Side-chain swaps in a minibinder against ribosome-binding factor A

A loop valine on the target, ribosome-binding factor A, offered a binder both a nonpolar side chain to cover and a backbone to hydrogen-bond with. The binder had 74 residues and faced the target with two helices and the loop between them. All structures and binding effects described here were computed rather than measured.

Target sequence: MSNRKIRVGELVRREISDILHTRFKSAAVLITITGVDVSPDNQNALIFYSVIETKEYKRRDAQRFFEKNKSMFRRELGKRIILKYLPALTFAFDEKNEAATRVNELIDELDIPEGDVSTSEDTENRDENP

Starting binder: SLSPELIPIGEVIYNLAMNIIRAMSEPISREFLEELRSIFEKLLRYVIENGLKEEVKQALEKALSMVREKLAAQ

Modelled complex:
């Protein structure tokens, strides 16, 4: 793979990330672009993303967001960089991103549902109230 | 040897903080802001306890400060 291929992928990643967070700000705050694979012929770019999941925003919401907006991302990318071929964009969840997985785990550990708190309190008090 | 394909946890946290700083220019629901505050407080604690880069800590502190300020204005 040539240096131009590597640089194109990195450039696409940076520009897509910037478009994501400057144009879609609050709608995309929990989404991170983690990588890009550009096909050898530069006609396709596979864009990987991760999501910090919350009660209001899940991985599936990010998937729908990208599918709804992918033509806009391609159009905006074309304004920002000059490529011989502007690749078609496909967005895929990054299953292998250990760091993002770890961040989600940290958040989940400390954002424990009321069930865990209720379970500990309920267990102590159940026998006293027939 | 290195595992260069792994994104360091600090980079993920830093990017999240920067994303939030950018987003503060828009209306954000109180409910979402409260969730962001909780997330950032947890992550800041982690960053401090595990000695992550000062740049990551400072980005989180700025983001958290902006979230708190926006909550106070609502």
């Amino acid at each position: 793979m040539s240096n131009r291929k590597i640089r194109v992928g990195e450039l696409v990643r940076r520009e897509i990330s910037d478009i994501l967070h400057t144009r879609f700000k609050s709608a995309a705050v929990l989404i991170t672009i983690t990588g890009v694979d550009v096909s050898p012929d530069n006609q396709n770019a596979l864009i990987f993303y991760s999501v910090i999941e919350t009660k209001e925003y899940k991985r599936r919401d990010a998937q729908r967001f990208f599918e709804k907006n992918k033509s806009m991302f391609r159009r905006e990318l074309g304004k920002r960089i000059i490529l011989k071929y502007l690749p078609a964009l496909t967005f895929a969840f990054d299953e292998k991103n250990e760091a993002a997985t770890r961040v989600n785990e940290l958040i989940d550990e400390l954002d424990i549902p009321e069930g865990d708190v209720s379970t500990s309190e309920d267990t102590e008090n159940r026998d006293e109230n027939p | 040897s290195l595992s260069p394909e792994l994104i360091p946890i600090g980079e993920v946290i830093y990017n999240l903080a920067m994303n939030i700083i950018r987003a503060m220019s828009e209306p954000i629901s109180r409910e979402f802001l409260e969730e962001l505050r909780s997330i950032f407080e947890k992550l800041l604690r982690y960053v401090i306890e595990n000695g992550l880069k000062e740049e990551v800590k400072q980005a989180l502190e700025k983001a958290l400060s902006m979230v708190r300020e926006k909550l106070a204005a609502q």

That valine was the target's Val29. Each step was made on the best design so far, initially the starting binder, and compared with it.

1. Swapping N15H and N19L together in helix 1 made the modelled interaction much weaker. The binder's Asn15 had only grazed target Thr32, but Asn19 had hydrogen-bonded to target His21 and the backbone of Val29 and Ile31. A leucine side chain cannot make those bonds, although the variant could not be placed reliably and neither swap was tested alone.

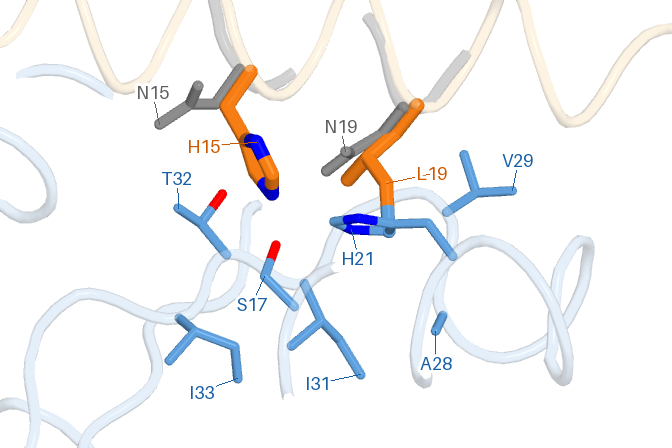
N15H and N19L near target His21, Val29, Ile31 and Thr32, with old side chains gray, new ones orange and target residues blue. Throughout, dashed lines are the polar contacts of just the one model drawn; some don't hold up in repeat predictions, and the text doesn't count them.

2. I39Y and Y46I, in helix 2, left predicted affinity about the same. Binder position 39 kept target Ile107 and added Ile52, while position 46 kept Leu106 and added Ile107 and Leu110. Elsewhere, the binder's Ile7 left target Thr34, so gains and losses may have cancelled. The pair was not kept.

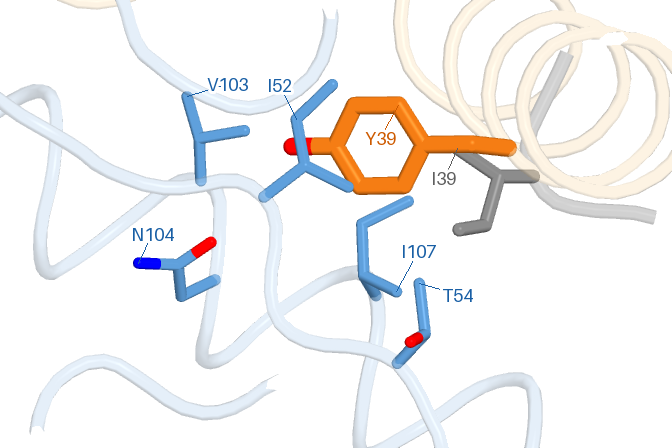
I39Y beside target Ile52 and Ile107.

3. L6N, early in helix 1, was computed to be neutral and was set aside. Neither leucine nor asparagine touched the target consistently, which probably explains why polarity mattered so little here.

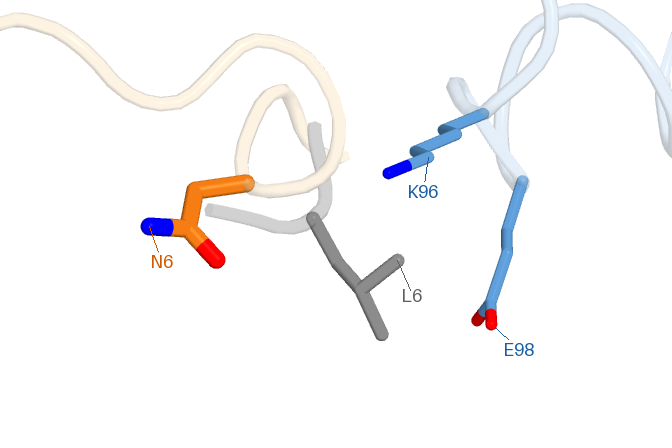
L6N with target Lys96 and Glu98.

4. E26Y in the connecting loop and E35Y in helix 2 gave a predicted loss. The binder's Glu26 had lain against target Lys25 and hydrogen-bonded to Ser26, while Glu35 had rested on target Thr54. Bulky rings may have disrupted either patch, but no dependable model of the complex emerged to show which.

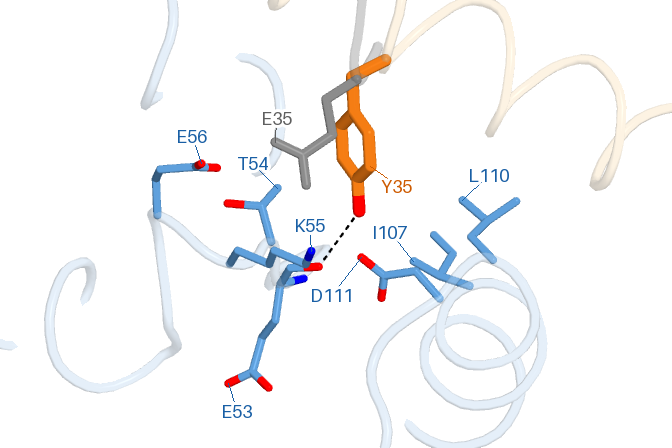
E35Y near target Thr54, Lys55 and Glu56.

5. With E35D, the modelled interaction hardly changed. The shorter binder side chain left target Thr54 and sat near the like-charged Glu56, a cost perhaps offset by new packing of binder Leu16 against target Ile52. The binder kept Glu35.

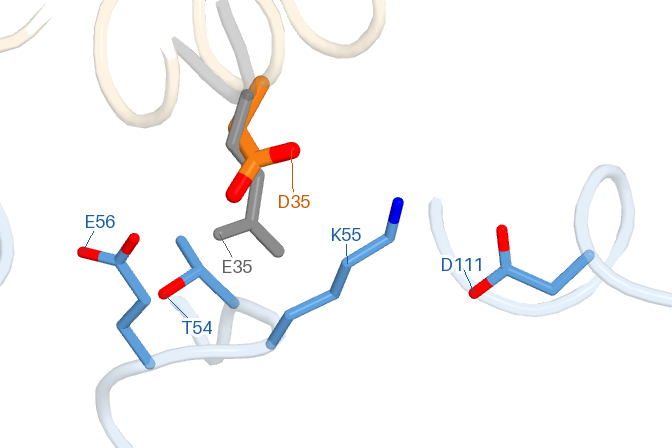
E35D alongside target Thr54, Lys55 and Glu56.

6. I13R, in helix 1, was expected to reduce affinity sharply. The binder's Ile13 had packed against Val103 on a nonpolar helical face of the target. A long, charged arginine plausibly fitted badly there, though the resulting binding geometry was uncertain.

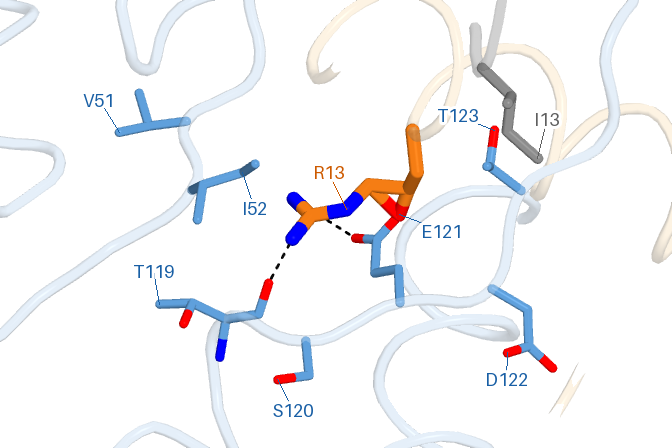
I13R with target Val51, Ile52 and the stretch from Thr119 to Thr123.

7. R22P was computed to be unfavorable. The binder's Arg22 had leaned on target His21 from late in helix 1. Proline lacks the backbone NH that helical hydrogen bonding needs, so it may have distorted the helix, but the model was too uncertain to confirm this.

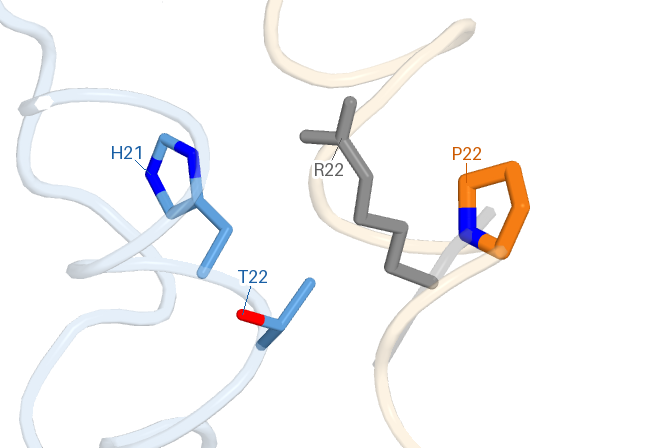
R22P next to target His21 and Thr22.

8. L6I brought no appreciable change in predicted binding and was not retained. Like leucine and asparagine, isoleucine found no lasting partner on the target, consistent with binder position 6 lying outside the interface.

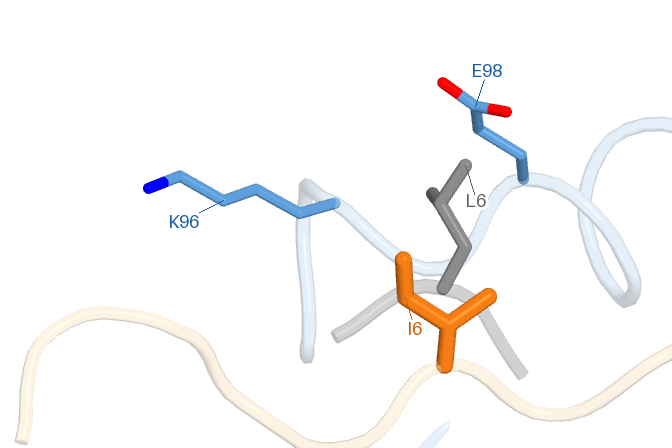
L6I with target Lys96 and Glu98.

9. The A23D variant was expected to be a weaker binder. At the end of helix 1, the binder's small Ala23 had nestled against target Lys25 and Ser26. The variant had no reliable placement, but the cost of fitting a larger, charged group there may have outweighed any attraction to the lysine.

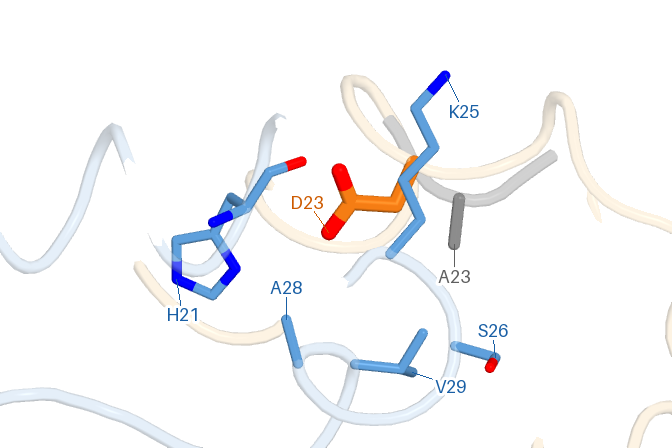
A23D among target His21, Lys25, Ser26 and Val29.

10. K42R, in helix 2, left the modelled interaction about as strong as before and was dropped. Arginine preserved the lysine's packing against target Leu110 but lost its salt bridge to Asp111, while binder Leu43 gained contact with target Ile107. The bridge therefore appeared dispensable.

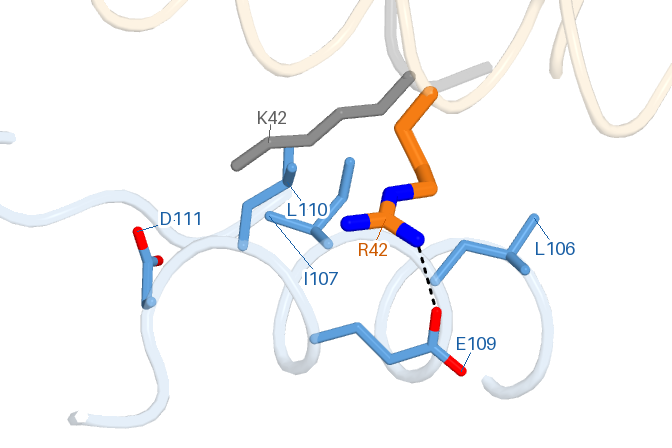
K42R beside target Leu110 and Asp111.

11. N19M produced a predicted loss. Methionine cannot reproduce the hydrogen bonds from the binder's Asn19 amide to target His21 and the backbone of Val29 and Ile31. Its own contacts could not be assigned with confidence, but this step and step 1 both suggested a need for polar bonding here.

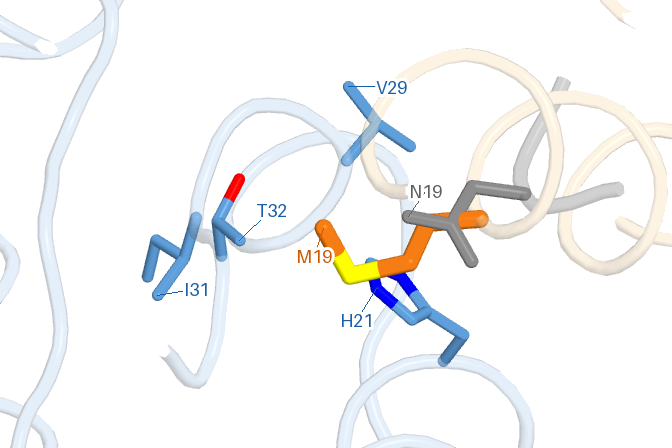
N19M near target His21, Val29 and Ile31.

12. S25D and I28M, both in the connecting loop, gave a large predicted gain and were carried forward. The hydrogen bond from binder Ser25 to target Lys25 became a salt bridge from Asp25, while Met28 only brushed target Ser26, where Ile28 had packed. The binder's Glu26 and Glu35 also gained packing against target Ser26 and Lys55, respectively. Charge pairing was a plausible cause, but the swaps were not separated.

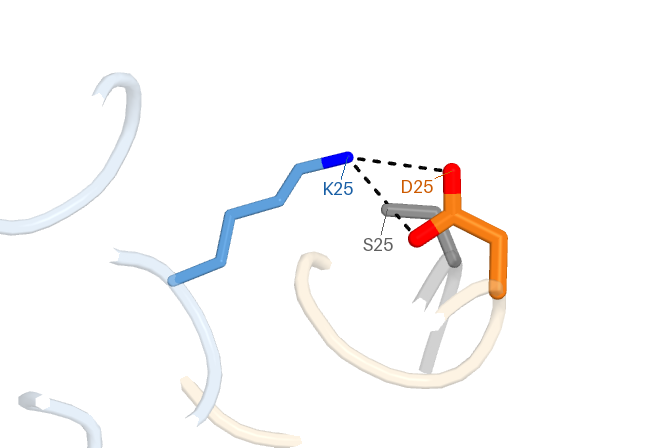
S25D beside target Lys25.

13. I20T, in helix 1, was expected to enhance affinity greatly and joined the best design so far. Threonine made only glancing contact with target Val29, which isoleucine had packed against. Meanwhile, binder Leu16 settled onto target Val29 and Leu30, and binder Glu35 traded its contact with target Lys55 for a hydrogen bond to Thr54. The smaller side chain may have let its neighbors seat better.

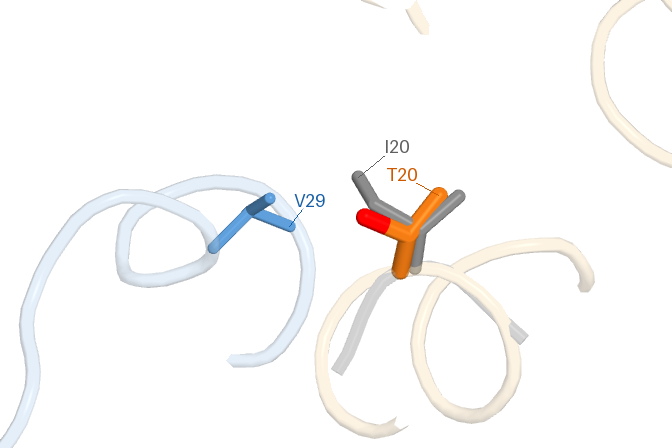
I20T next to target Val29.

14. S3Y, near the binder's N-terminus, was computed to be strongly unfavorable. Neither side chain held a stable contact with the target, so direct interactions did not explain the result. Helix 1 may have shifted: binder Ile9 moved from target Ala99 to Val103, and binder Val12 and Leu16 lost target Ala100 and Leu30, respectively.

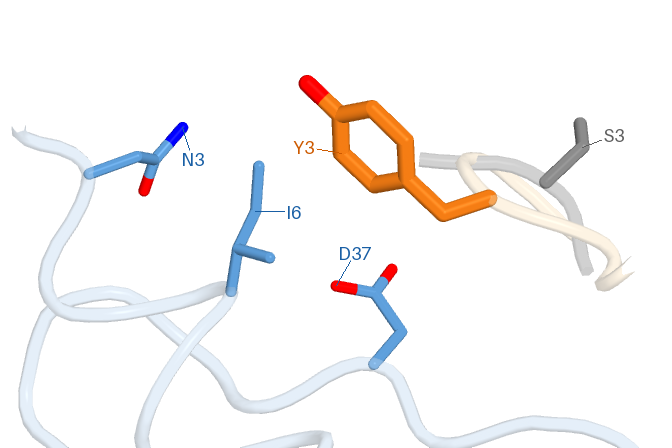
S3Y with target Asn3, Ile6 and Asp37.

15. With P8A, the modelled interaction got stronger, and the swap was kept. Proline and alanine both just skimmed target Ala99, so the contacts offered no explanation. Alanine favors helices and may have steadied the binder's helix 1.

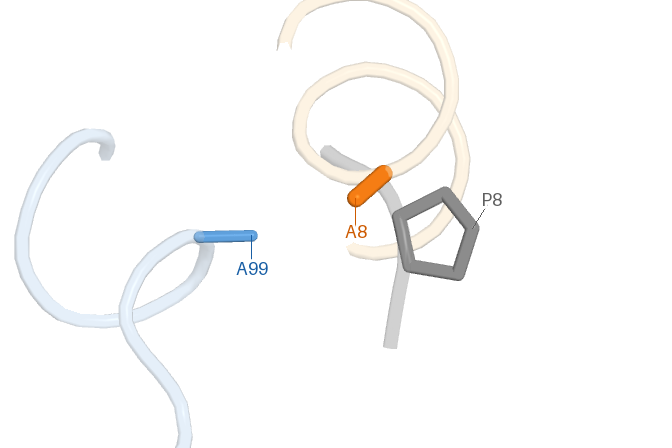
P8A near target Ala99.

16. I9W in helix 1 and D25K in the loop were together expected to reduce affinity, and were not kept. The binder's Trp9 met the same target residues as isoleucine had, Ala99 and Arg102. The new lysine lost the salt bridge to the target's Lys25, which paired instead with binder Glu26 as that residue gave up its hydrogen bonds to target Ser26. Charge reversal was a likely cause, though tryptophan could have contributed.

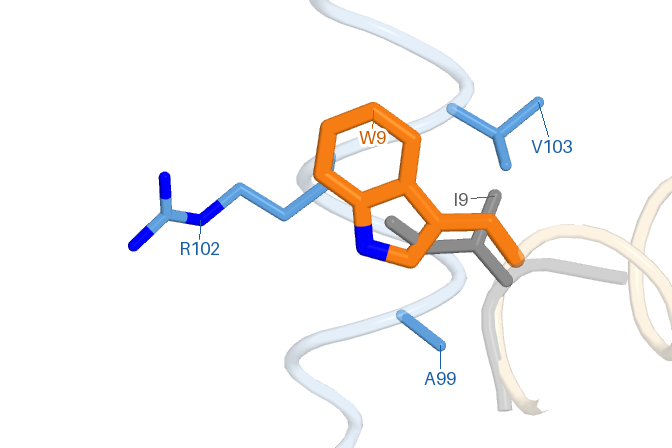
I9W among target Ala99, Arg102 and Val103.

17. R22S was predicted to make little difference and was not adopted. By now the binder's Arg22 only lightly touched target His21 and Lys25, and Ser22 made a backbone hydrogen bond with that lysine. Tolerance of serine suggested that step 7 reflected proline's backbone effects more than the loss of arginine.

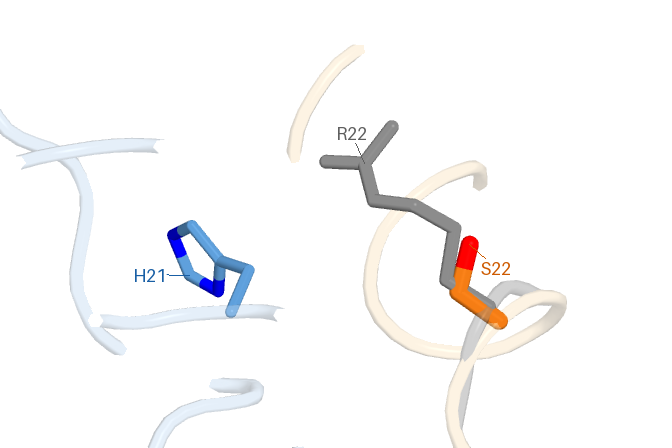
R22S beside target His21.

The best design overall carried P8A, I20T, S25D and I28M, and was expected to be a much stronger binder than the start. Its interface was modelled with confidence.

Final binder: SLSPELIAIGEVIYNLAMNTIRAMDEPMSREFLEELRSIFEKLLRYVIENGLKEEVKQALEKALSMVREKLAAQ

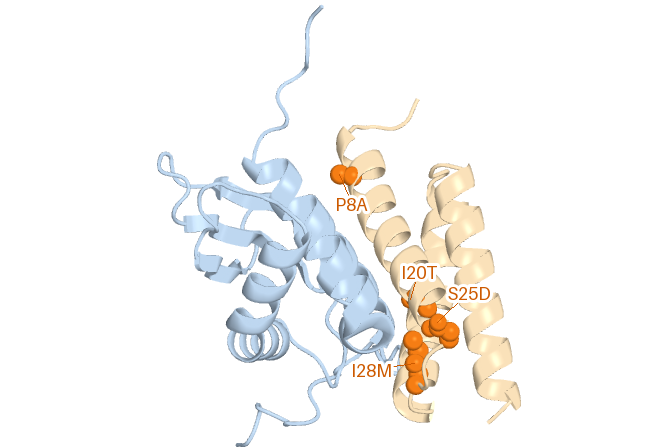
The whole final complex, with the target pale blue, the binder pale orange and the side chains changed by P8A, I20T, S25D and I28M as orange spheres.

For this target, the predictions favored nonpolar packing next to well-placed polar groups. The binder's Ile9, Val12, Ile39, Lys42, Leu43 and Tyr46 covered the target helix from Ala99 to Leu110 with their hydrocarbon portions, while binder Leu16 and Phe32 covered the Val29 region. The preferred polar groups were an amide at binder position 19 for the target backbone at Val29 and Ile31, and, judging from paired swaps, acids at 25 and 26 for target Lys25 and Ser26. Small residues suited binder positions 8 and 23 (alanine) and 20 (threonine).

The predictions argued against arginine at binder position 13, a nonpolar replacement at 19, proline at 22, aspartate at 23 and tyrosine at 3. With less certainty about the individual causes, they also disfavored tyrosines at 26 and 35 together, and tryptophan at 9 combined with a positive charge facing the target's Lys25.